Nanobody swaps against a Bacillus KTSC domain-containing protein

The target is a KTSC domain-containing protein from Bacillus.

Target sequence: MAHRCSHPYRIYSRKVEWNVQKVIETEYHLHLYDDRVVAEDREFRLADIYDVSYREQSSFGFLYLHTNHGLYPYKVYISPEDFIRQYRIAAGKAY

Starting nanobody, numbered sequentially along the chain: EVQLVESGGGLVQPGGSLRLSCAASGRTDDLHVMAWFRQAPGQEREFVAGILVQIGYILYADSVRGRFTNSRDNSKNTLYLQMNSLRAEDTAVYYCAASLNFDFDRYRRPSEWLYWGQGTLVTVSS

The two are predicted to dock like this:
């Protein structure tokens, strides 16, 4: 069960607290393995990912998994530079 | 919170055109995605078109591709849907939706969307 690295991301959902609906953030992690990236509720084989990129905003950014099936963005508050570097090593991509 | 207000619905003949607008207000800086859904009588809400607001990535339902154009004016936080070559089956209440998340596998599900407008009626009839 050892993974190469991980990176936190946030998902918004609705929750009822004190009889009031509100939007909350929950933290999950992307886990990079030698052959896959694992999110909370799905996996991506490295063979199906053709790139991983990052778009920075002022206080957060979006990490994009570019896959044969579509584009999967993950909201991140910490720069995923190390995660992207490790992905490129694992996938045998440009350095 | 985010408020969405649609406008531009109306009666139009088959083959005609109509442009819908959705103005977003409130805490809009964190919006990730905006979309149009529609609901015909007796049917579930159906995804029509969406846009990832930060990068301009656009999605269309197959039934409207080539006829509808989704676009956004970032300076006004306004989403537009240009509908051309309208058909009777396009008759529906059109809803603007927005979210702080985007999920490529699930975005067609209404439950994935955090904010909704009240809708605008489009009737395509002679």
């Amino acid at each position: 069960m050892a993974h190469r690295c991980s990176h936190p991301y946030r998902i918004y959902s609705r929750k009822v607290e004190w009889n009031v609906q509100k939007v909350i953030e929950t933290e999950y992690h992307l886990h990079l393995y030698d052959d896959r990236v694992v999110a909370e509720d799905r996996e991506f084989r490295l063979a199906d990912i053709y790139d991983v990129s990052y778009r920075e905003q002022s206080s957060f950014g979006f990490l994009y998994l570019h896959t044969n099936h579509g584009l999967y963005p993950y909201k991140v508050y910490i720069s995923p530079e190390d995660f992207i570097r490790q992905y490129r090593i694992a996938a045998g991509k440009a350095y | 919170e985010v408020q969405l207000v649609e406008s531009g619905g109306g009666l139009v003949q088959p083959g005609g055109s109509l442009r819908l607008s959705c103005a977003a207000s409130g805490r809009t800086d964190d919006l990730h995605v905006m979309a149009w859904f529609r609901q015909a009588p007796g049917q579930e809400r159906e995804f029509v078109a969406g846009i990832l607001v930060q990068i301009g990535y656009i999605l269309y339902a197959d039934s409207v591709r080539g006829r509808f154009t989704n676009s956004r004016d970032n300076s006004k936080n306004t989403l537009y849907l240009q509908m051309n070559s309208l058909r009777a089956e396009d008759t529906a209440v059109y809803y603007c939706a927005a979210s702080l998340n985007f999920d490529f596998d699930r975005y067609r599900r209404p439950s994935e969307w955090l904010y909704w407008g009240q809708g605008t009626l489009v009737t395509v009839s002679s």

Every structure and outcome here is computed, so a prediction and not an assay decides how each mutant fares.

1. What does the swap F102Y in the binder's CDR3 do? Result: Predicted affinity falls sharply. In the parent sequence, binder F102 rests against target P73, whereas the mutant cannot be placed on the target with confidence. Tyrosine adds only a hydroxyl, which suggests that this site has little room for an extra polar group.

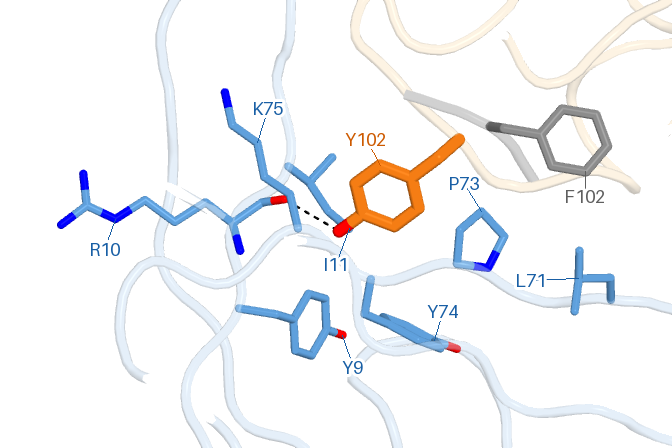
Binder swap F102Y near target I11, L71, P73 and Y74, with the old side chain gray, the new one orange and target residues blue. Throughout, dashed lines are the polar contacts of just the one model drawn; the description keeps to bonds found in a majority of the models.

2. How does the binder fare with Y57H in CDR2 and L100V in CDR3? Result: The pair is predicted to weaken binding. Binder Y57 normally lies against target L71, and binder L100 against target Y12, but the mutant has no reliable binding mode. Both new side chains are smaller and may supply less nonpolar surface, though their effects cannot be separated.

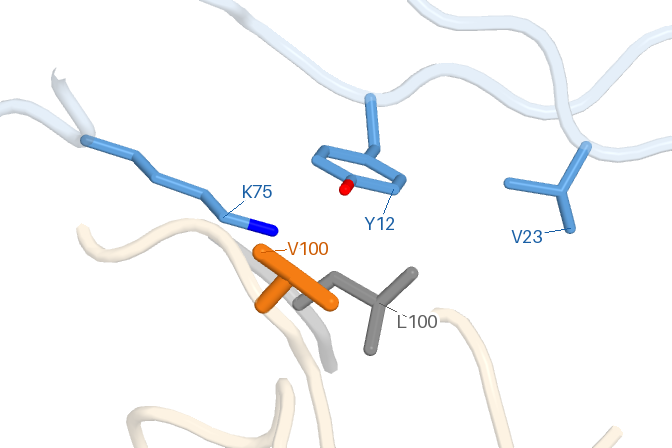
Binder swap L100V with target Y12, V23 and K75.

3. What if the binder takes D29T in CDR1 along with Y57G? Result: The predicted effect is negative. Binder D29 only grazes target F60 in the parent sequence, while glycine at 57 removes the ring that meets target L71. That ring is a plausible loss, but the mutant's placement is uncertain and neither swap is tested alone.

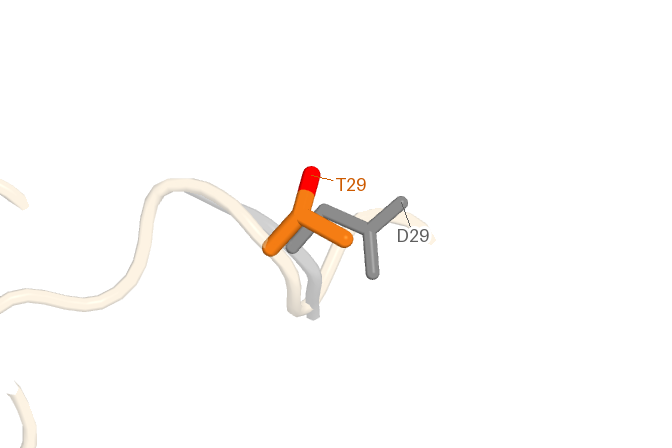
Binder swap D29T, with no target residue near enough to be drawn.

4. What happens with binder L100F on its own? Result: Predicted affinity is essentially unchanged. Phenylalanine keeps leucine's contact with target Y12 and also reaches target V23, while binder L114 gains contact with target S13. A larger nonpolar side chain apparently fits, but the added contacts bring no clear benefit, and the parent sequence keeps L100.

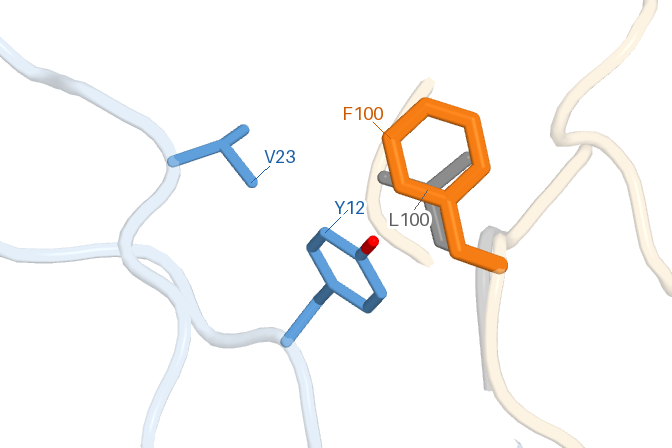
Binder swap L100F beside target Y12 and V23.

5. What comes of pairing I55V in the binder's CDR2 with D105N in CDR3? Result: This mutant is strongly disfavored by the calculation. Binder I55 ordinarily touches target Y64, and binder D105 forms a salt bridge with target R42 and a hydrogen bond with target Y72. Valine shortens one side chain and asparagine neutralizes the other. Either could be why no dependable complex emerges.

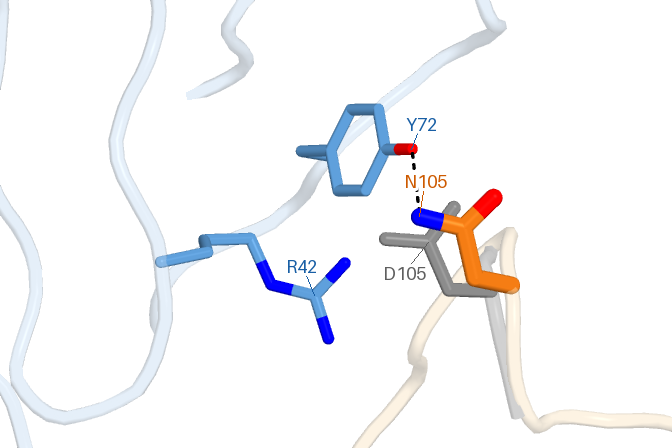
Binder swap D105N with target R42 and Y72.

6. How do the binder swaps L100K and F102L act together? Result: They are predicted to impair binding severely. Lysine brings a charge to the position that covers target Y12, and leucine replaces the flat ring lying on target P73. Both could disturb nonpolar packing, although the modelled arrangement is too uncertain to show how.

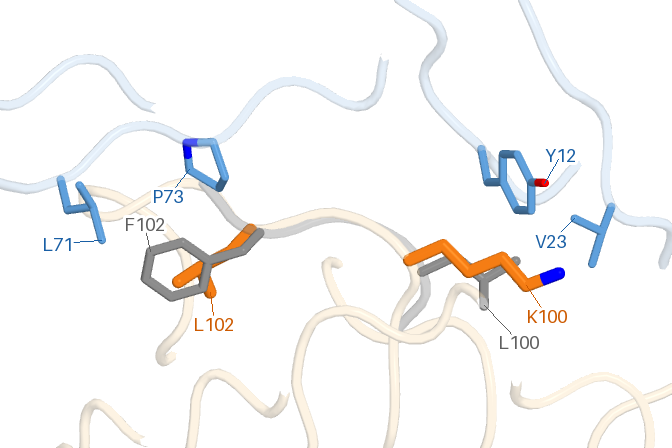
Binder swaps L100K and F102L among target Y12, V23, L71 and P73.

7. And if binder F102L is combined with R106N, also in CDR3? Result: Predicted affinity falls steeply. Besides the ring on target P73, the binder gives up R106, which forms a salt bridge with target D41 but also sits near the like charge of target R42. The mutant has no trustworthy placement, and any relief from that repulsion seems too small to offset the losses.

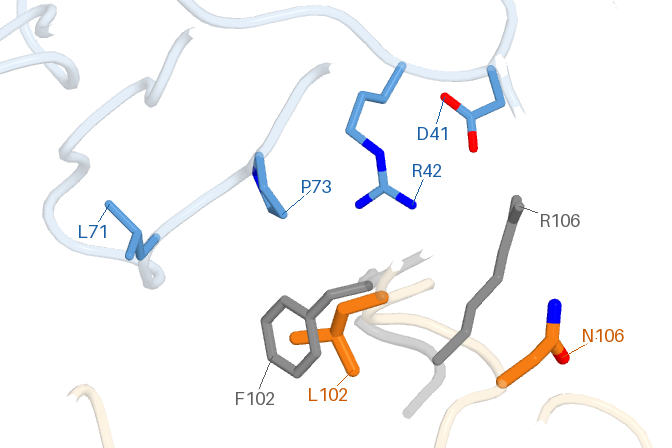
Binder swaps F102L and R106N with target D41, R42, L71 and P73.

8. What is the effect of S99D in the binder's CDR3? Result: The swap is predicted to strengthen binding. Serine has no consistent contact with the target, whereas aspartate just reaches target R14. Binder L114 also settles against target R14 and V23, and binder Q54 against target Q57. A negative charge near the arginine may help seat the loop, though no salt bridge is seen. S99D joins the parent sequence.

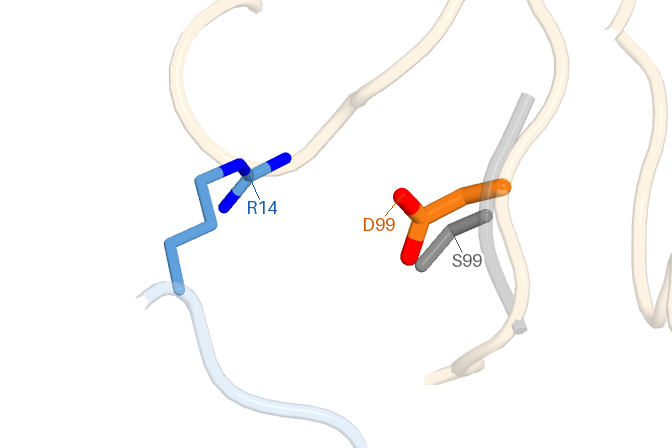
Binder swap S99D and target R14.

9. What follows from H32L in the binder's CDR1 plus Q54R in CDR2? Result: Predicted affinity rises. Leucine touches target F62 and P73 as histidine does, and its nonpolar character may suit them better. Arginine at 54 loses glutamine's backbone hydrogen bond to target R55, but keeps contact with target Q57 and F62, hydrogen bonds to Q57 and extends to target F60. Neither swap can be credited alone, and both are carried forward.

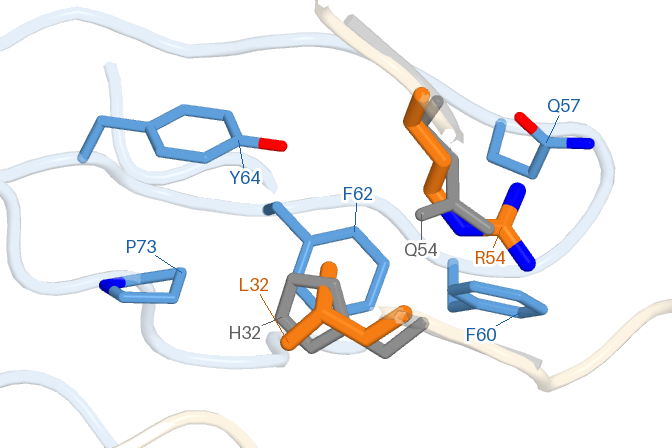
Binder swaps Q54R and H32L with target Q57, F60, F62, Y64 and P73.

10. Does it matter if binder L100 becomes its isomer, in L100I? Result: The predicted effect is strongly negative. Isoleucine still lies against target Y12, so the contacts do not explain the drop. One possibility is that branching next to the backbone fits this part of CDR3 poorly.

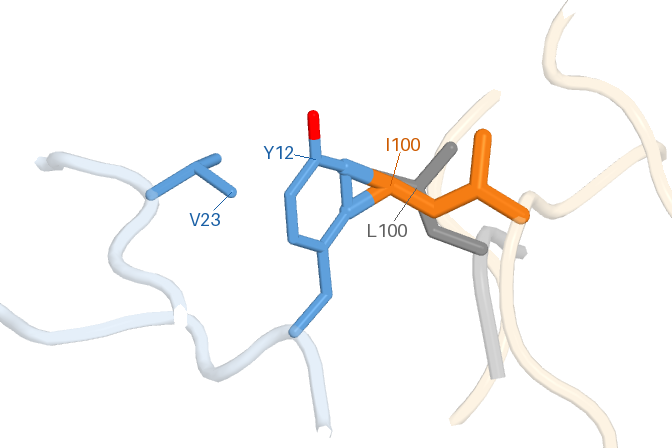
Binder swap L100I next to target Y12 and V23.

11. How does the binder respond to N101I in CDR3? Result: The swap is predicted to weaken binding greatly. Binder N101 rests on target Y12 and hydrogen bonds to its backbone. An isoleucine side chain cannot make such a bond, and the mutant finds no convincing position, suggesting that the asparagine anchors CDR3 to this target strand.

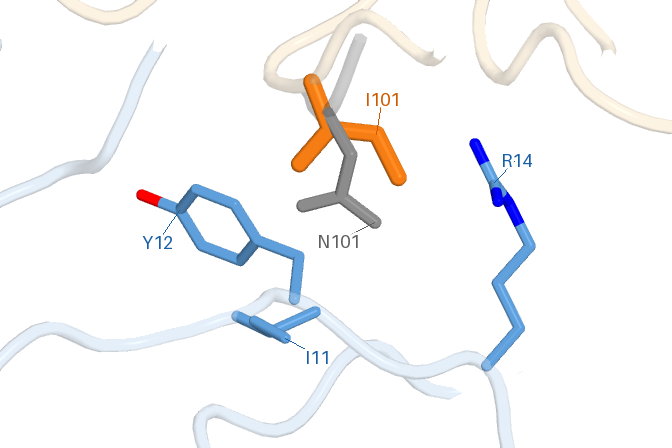
Binder swap N101I with target I11, Y12 and R14.

12. What about D30L in the binder's CDR1 together with D103E in CDR3? Result: The pair is disfavored by the calculation. Binder D30 only brushes target Y12 and F60, and leucine makes fuller contact with F60. Glutamate at 103 keeps the salt bridge to target R42 and stays near the like charge of target D41. However, binder D105 loses its hydrogen bond and packing with target Y72, which may outweigh the gain. Which swap causes this is unclear.

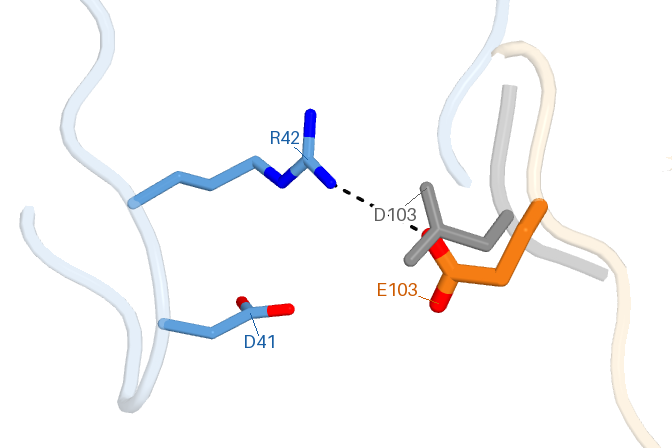
Binder swap D103E beside target D41 and R42.

13. What does binder I55V do by itself? Result: Predicted affinity falls by a wide margin. In the current parent sequence, binder I55 touches target R55 and Y64, while valine reaches only Y64. Binder D105 also loses its hold on target Y72. New contacts from binder D30 to target F60 and from the backbone of binder S111 to target R14 do not compensate, so isoleucine's extra carbon appears to matter.

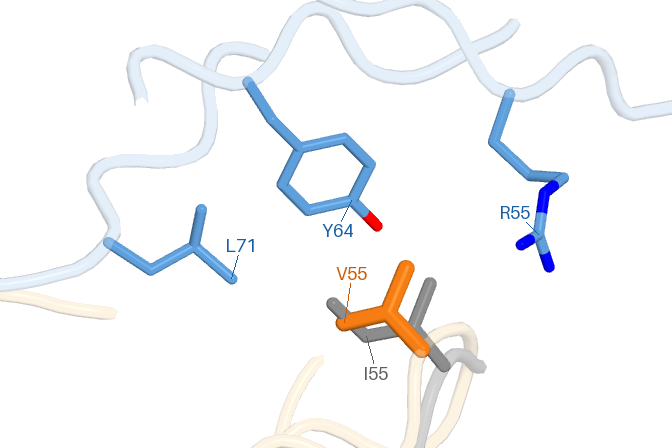
Binder swap I55V with target R55, Y64 and L71.

14. How does a binder carrying L100I and D105S compare with the parent sequence? Result: The swaps are predicted to impair binding heavily. Serine lacks the charge that pairs binder D105 with target R42 and has less reach toward target Y72, and no well-defined complex is predicted. Since L100I is already very costly alone, this mutant says little about D105S itself.

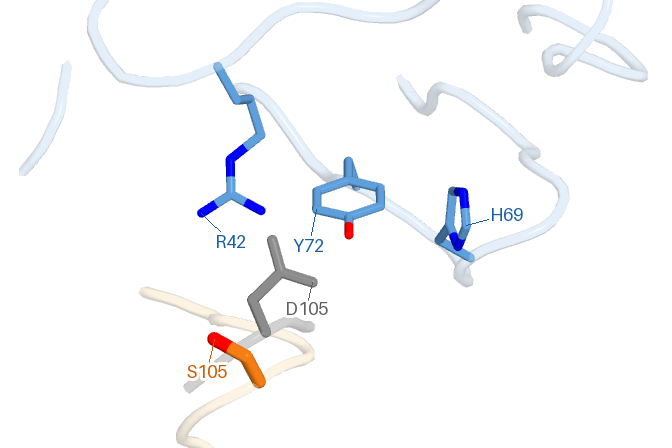
Binder swap D105S near target R42, H69 and Y72.

15. What happens when the binder's CDR3 takes F102N and F104Y? Result: The calculation strongly disfavors this mutant. In the parent sequence, binder F102 covers target P73, and binder F104 lies along target H69, G70 and Y72. Both swaps add polarity where nonpolar rings sit, which may explain why the mutant docks unreliably. The share due to F104Y is unknown.

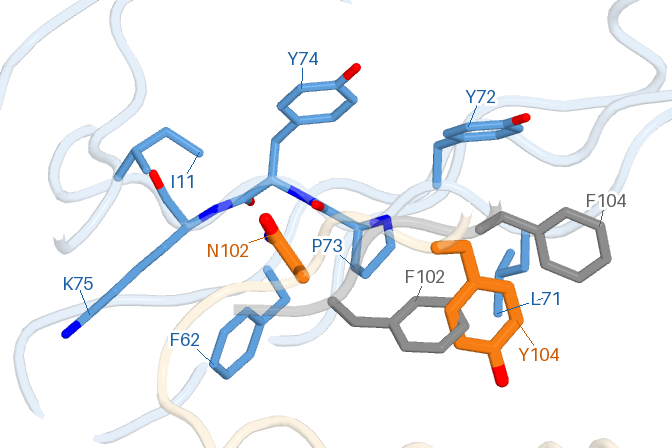
Binder swaps F104Y and F102N with target residues including F62, L71, Y72 and P73.

16. What does an aromatic side chain do at binder position 101, in N101Y? Result: There is a large fall in predicted affinity. Tyrosine replaces the small amide that bonds to the backbone of target Y12, and the mutant's position is left unresolved. Taken with N101I, this suggests the site needs a hydrogen-bonding group on a short side chain.

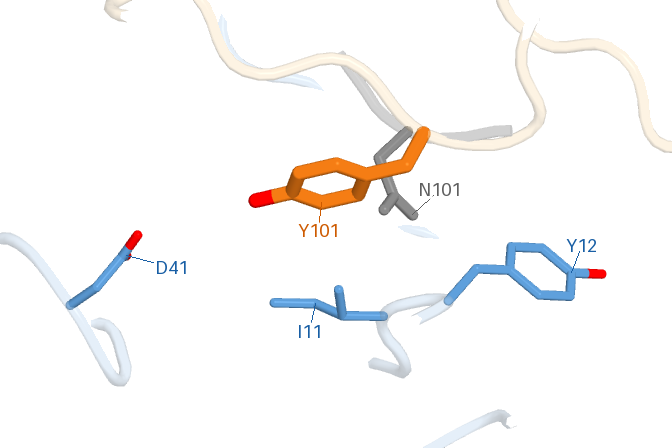
Binder swap N101Y with target I11, Y12 and D41.

17. What does an aromatic side chain do at binder position 54, in R54F? Result: The swap is predicted to improve binding. Phenylalanine gives up arginine's hydrogen bond to target Q57 but still lies against target Q57, F60 and F62. A ring probably suits this aromatic patch better than a flexible, charged chain does. R54F enters the parent sequence.

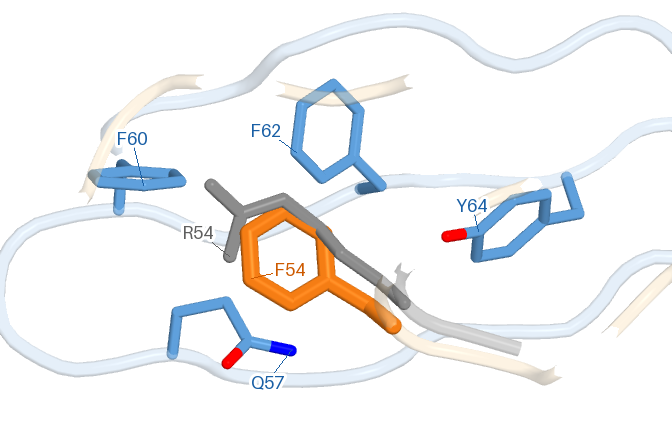
Binder swap R54F among target Q57, F60, F62 and Y64.

18. Where do Y57H and F102R together leave the binder? Result: The predicted effect is negative and large. Histidine shrinks the ring that meets target L71, and arginine puts a charge at the position facing target P73. No credible complex is available to separate the two, but the outcome matches that of every other mutant lacking binder F102.

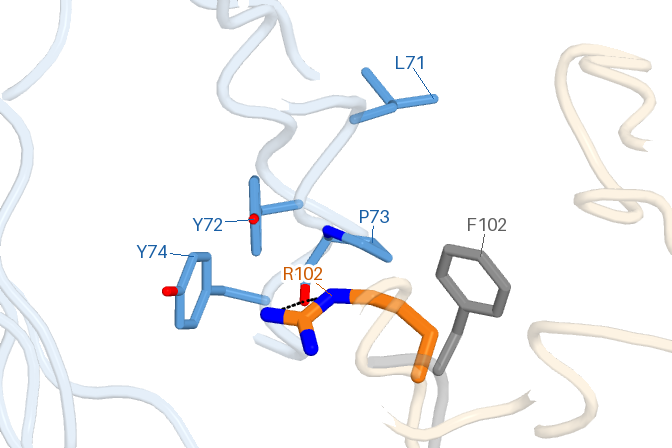
Binder swap F102R with target L71, Y72, P73 and Y74.

19. What if the side chain at binder position 100 is removed, in L100G? Result: Predicted affinity falls. Glycine hardly reaches target Y12, and a salt bridge gained between binder R106 and target D41 does not make up the difference. Lost packing or a looser loop could be responsible, and the parent sequence retains leucine.

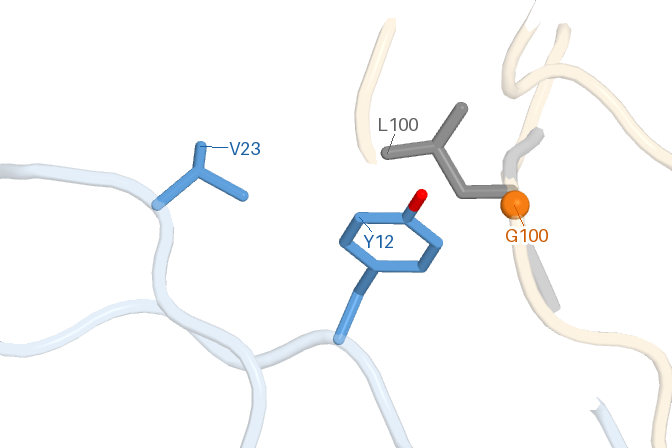
Binder swap L100G near target Y12 and V23.

The best design overall carries H32L, Q54F (by way of Q54R) and S99D. It is predicted to bind far more strongly than the starting nanobody, and its interface is modelled with confidence.

Final sequence: EVQLVESGGGLVQPGGSLRLSCAASGRTDDLLVMAWFRQAPGQEREFVAGILVFIGYILYADSVRGRFTNSRDNSKNTLYLQMNSLRAEDTAVYYCAADLNFDFDRYRRPSEWLYWGQGTLVTVSS

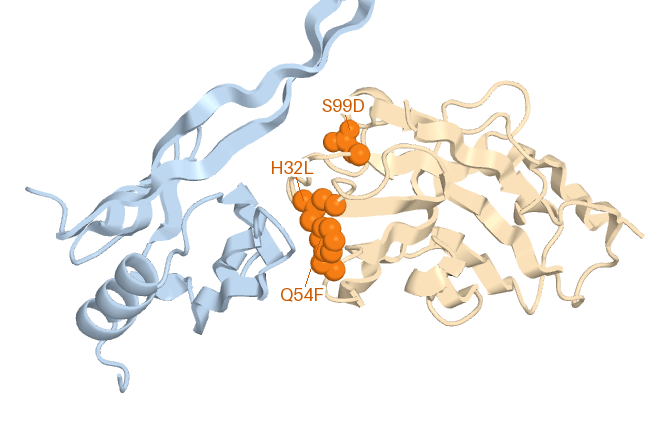
The whole final complex, with the target pale blue, the binder pale orange and the side chains that differ from the start as orange spheres.

What does this target want from a binder? The predictions favor nonpolar cover for the surface formed by target F60, F62, Y64, L71 and P73. On the binder, that means phenylalanine at 54, isoleucine over valine at 55, and phenylalanine at 102, where even an added hydroxyl is disfavored. Binder L32, Y57 and F104 also pack on or beside this surface, although they are changed only in pairs and their individual importance is less certain.

Along target Y12 and R14, the predictions favor leucine or phenylalanine at binder position 100, asparagine at 101 for its hydrogen bond to the target backbone, and aspartate at 99 near the arginine. Binder D103 and D105 form salt bridges with target R42, and D105 also hydrogen bonds to target H69 and Y72 in the final design. Keeping both aspartates is consistent with the predictions, though that evidence too comes from paired swaps.

The predictions argue against replacing binder F102, putting a bulky or nonpolar side chain at 101, shortening I55, or using glycine or isoleucine at 100. Swaps that look conservative deserve the same caution as any other, since F102Y, L100I and I55V each cause a large fall in predicted affinity.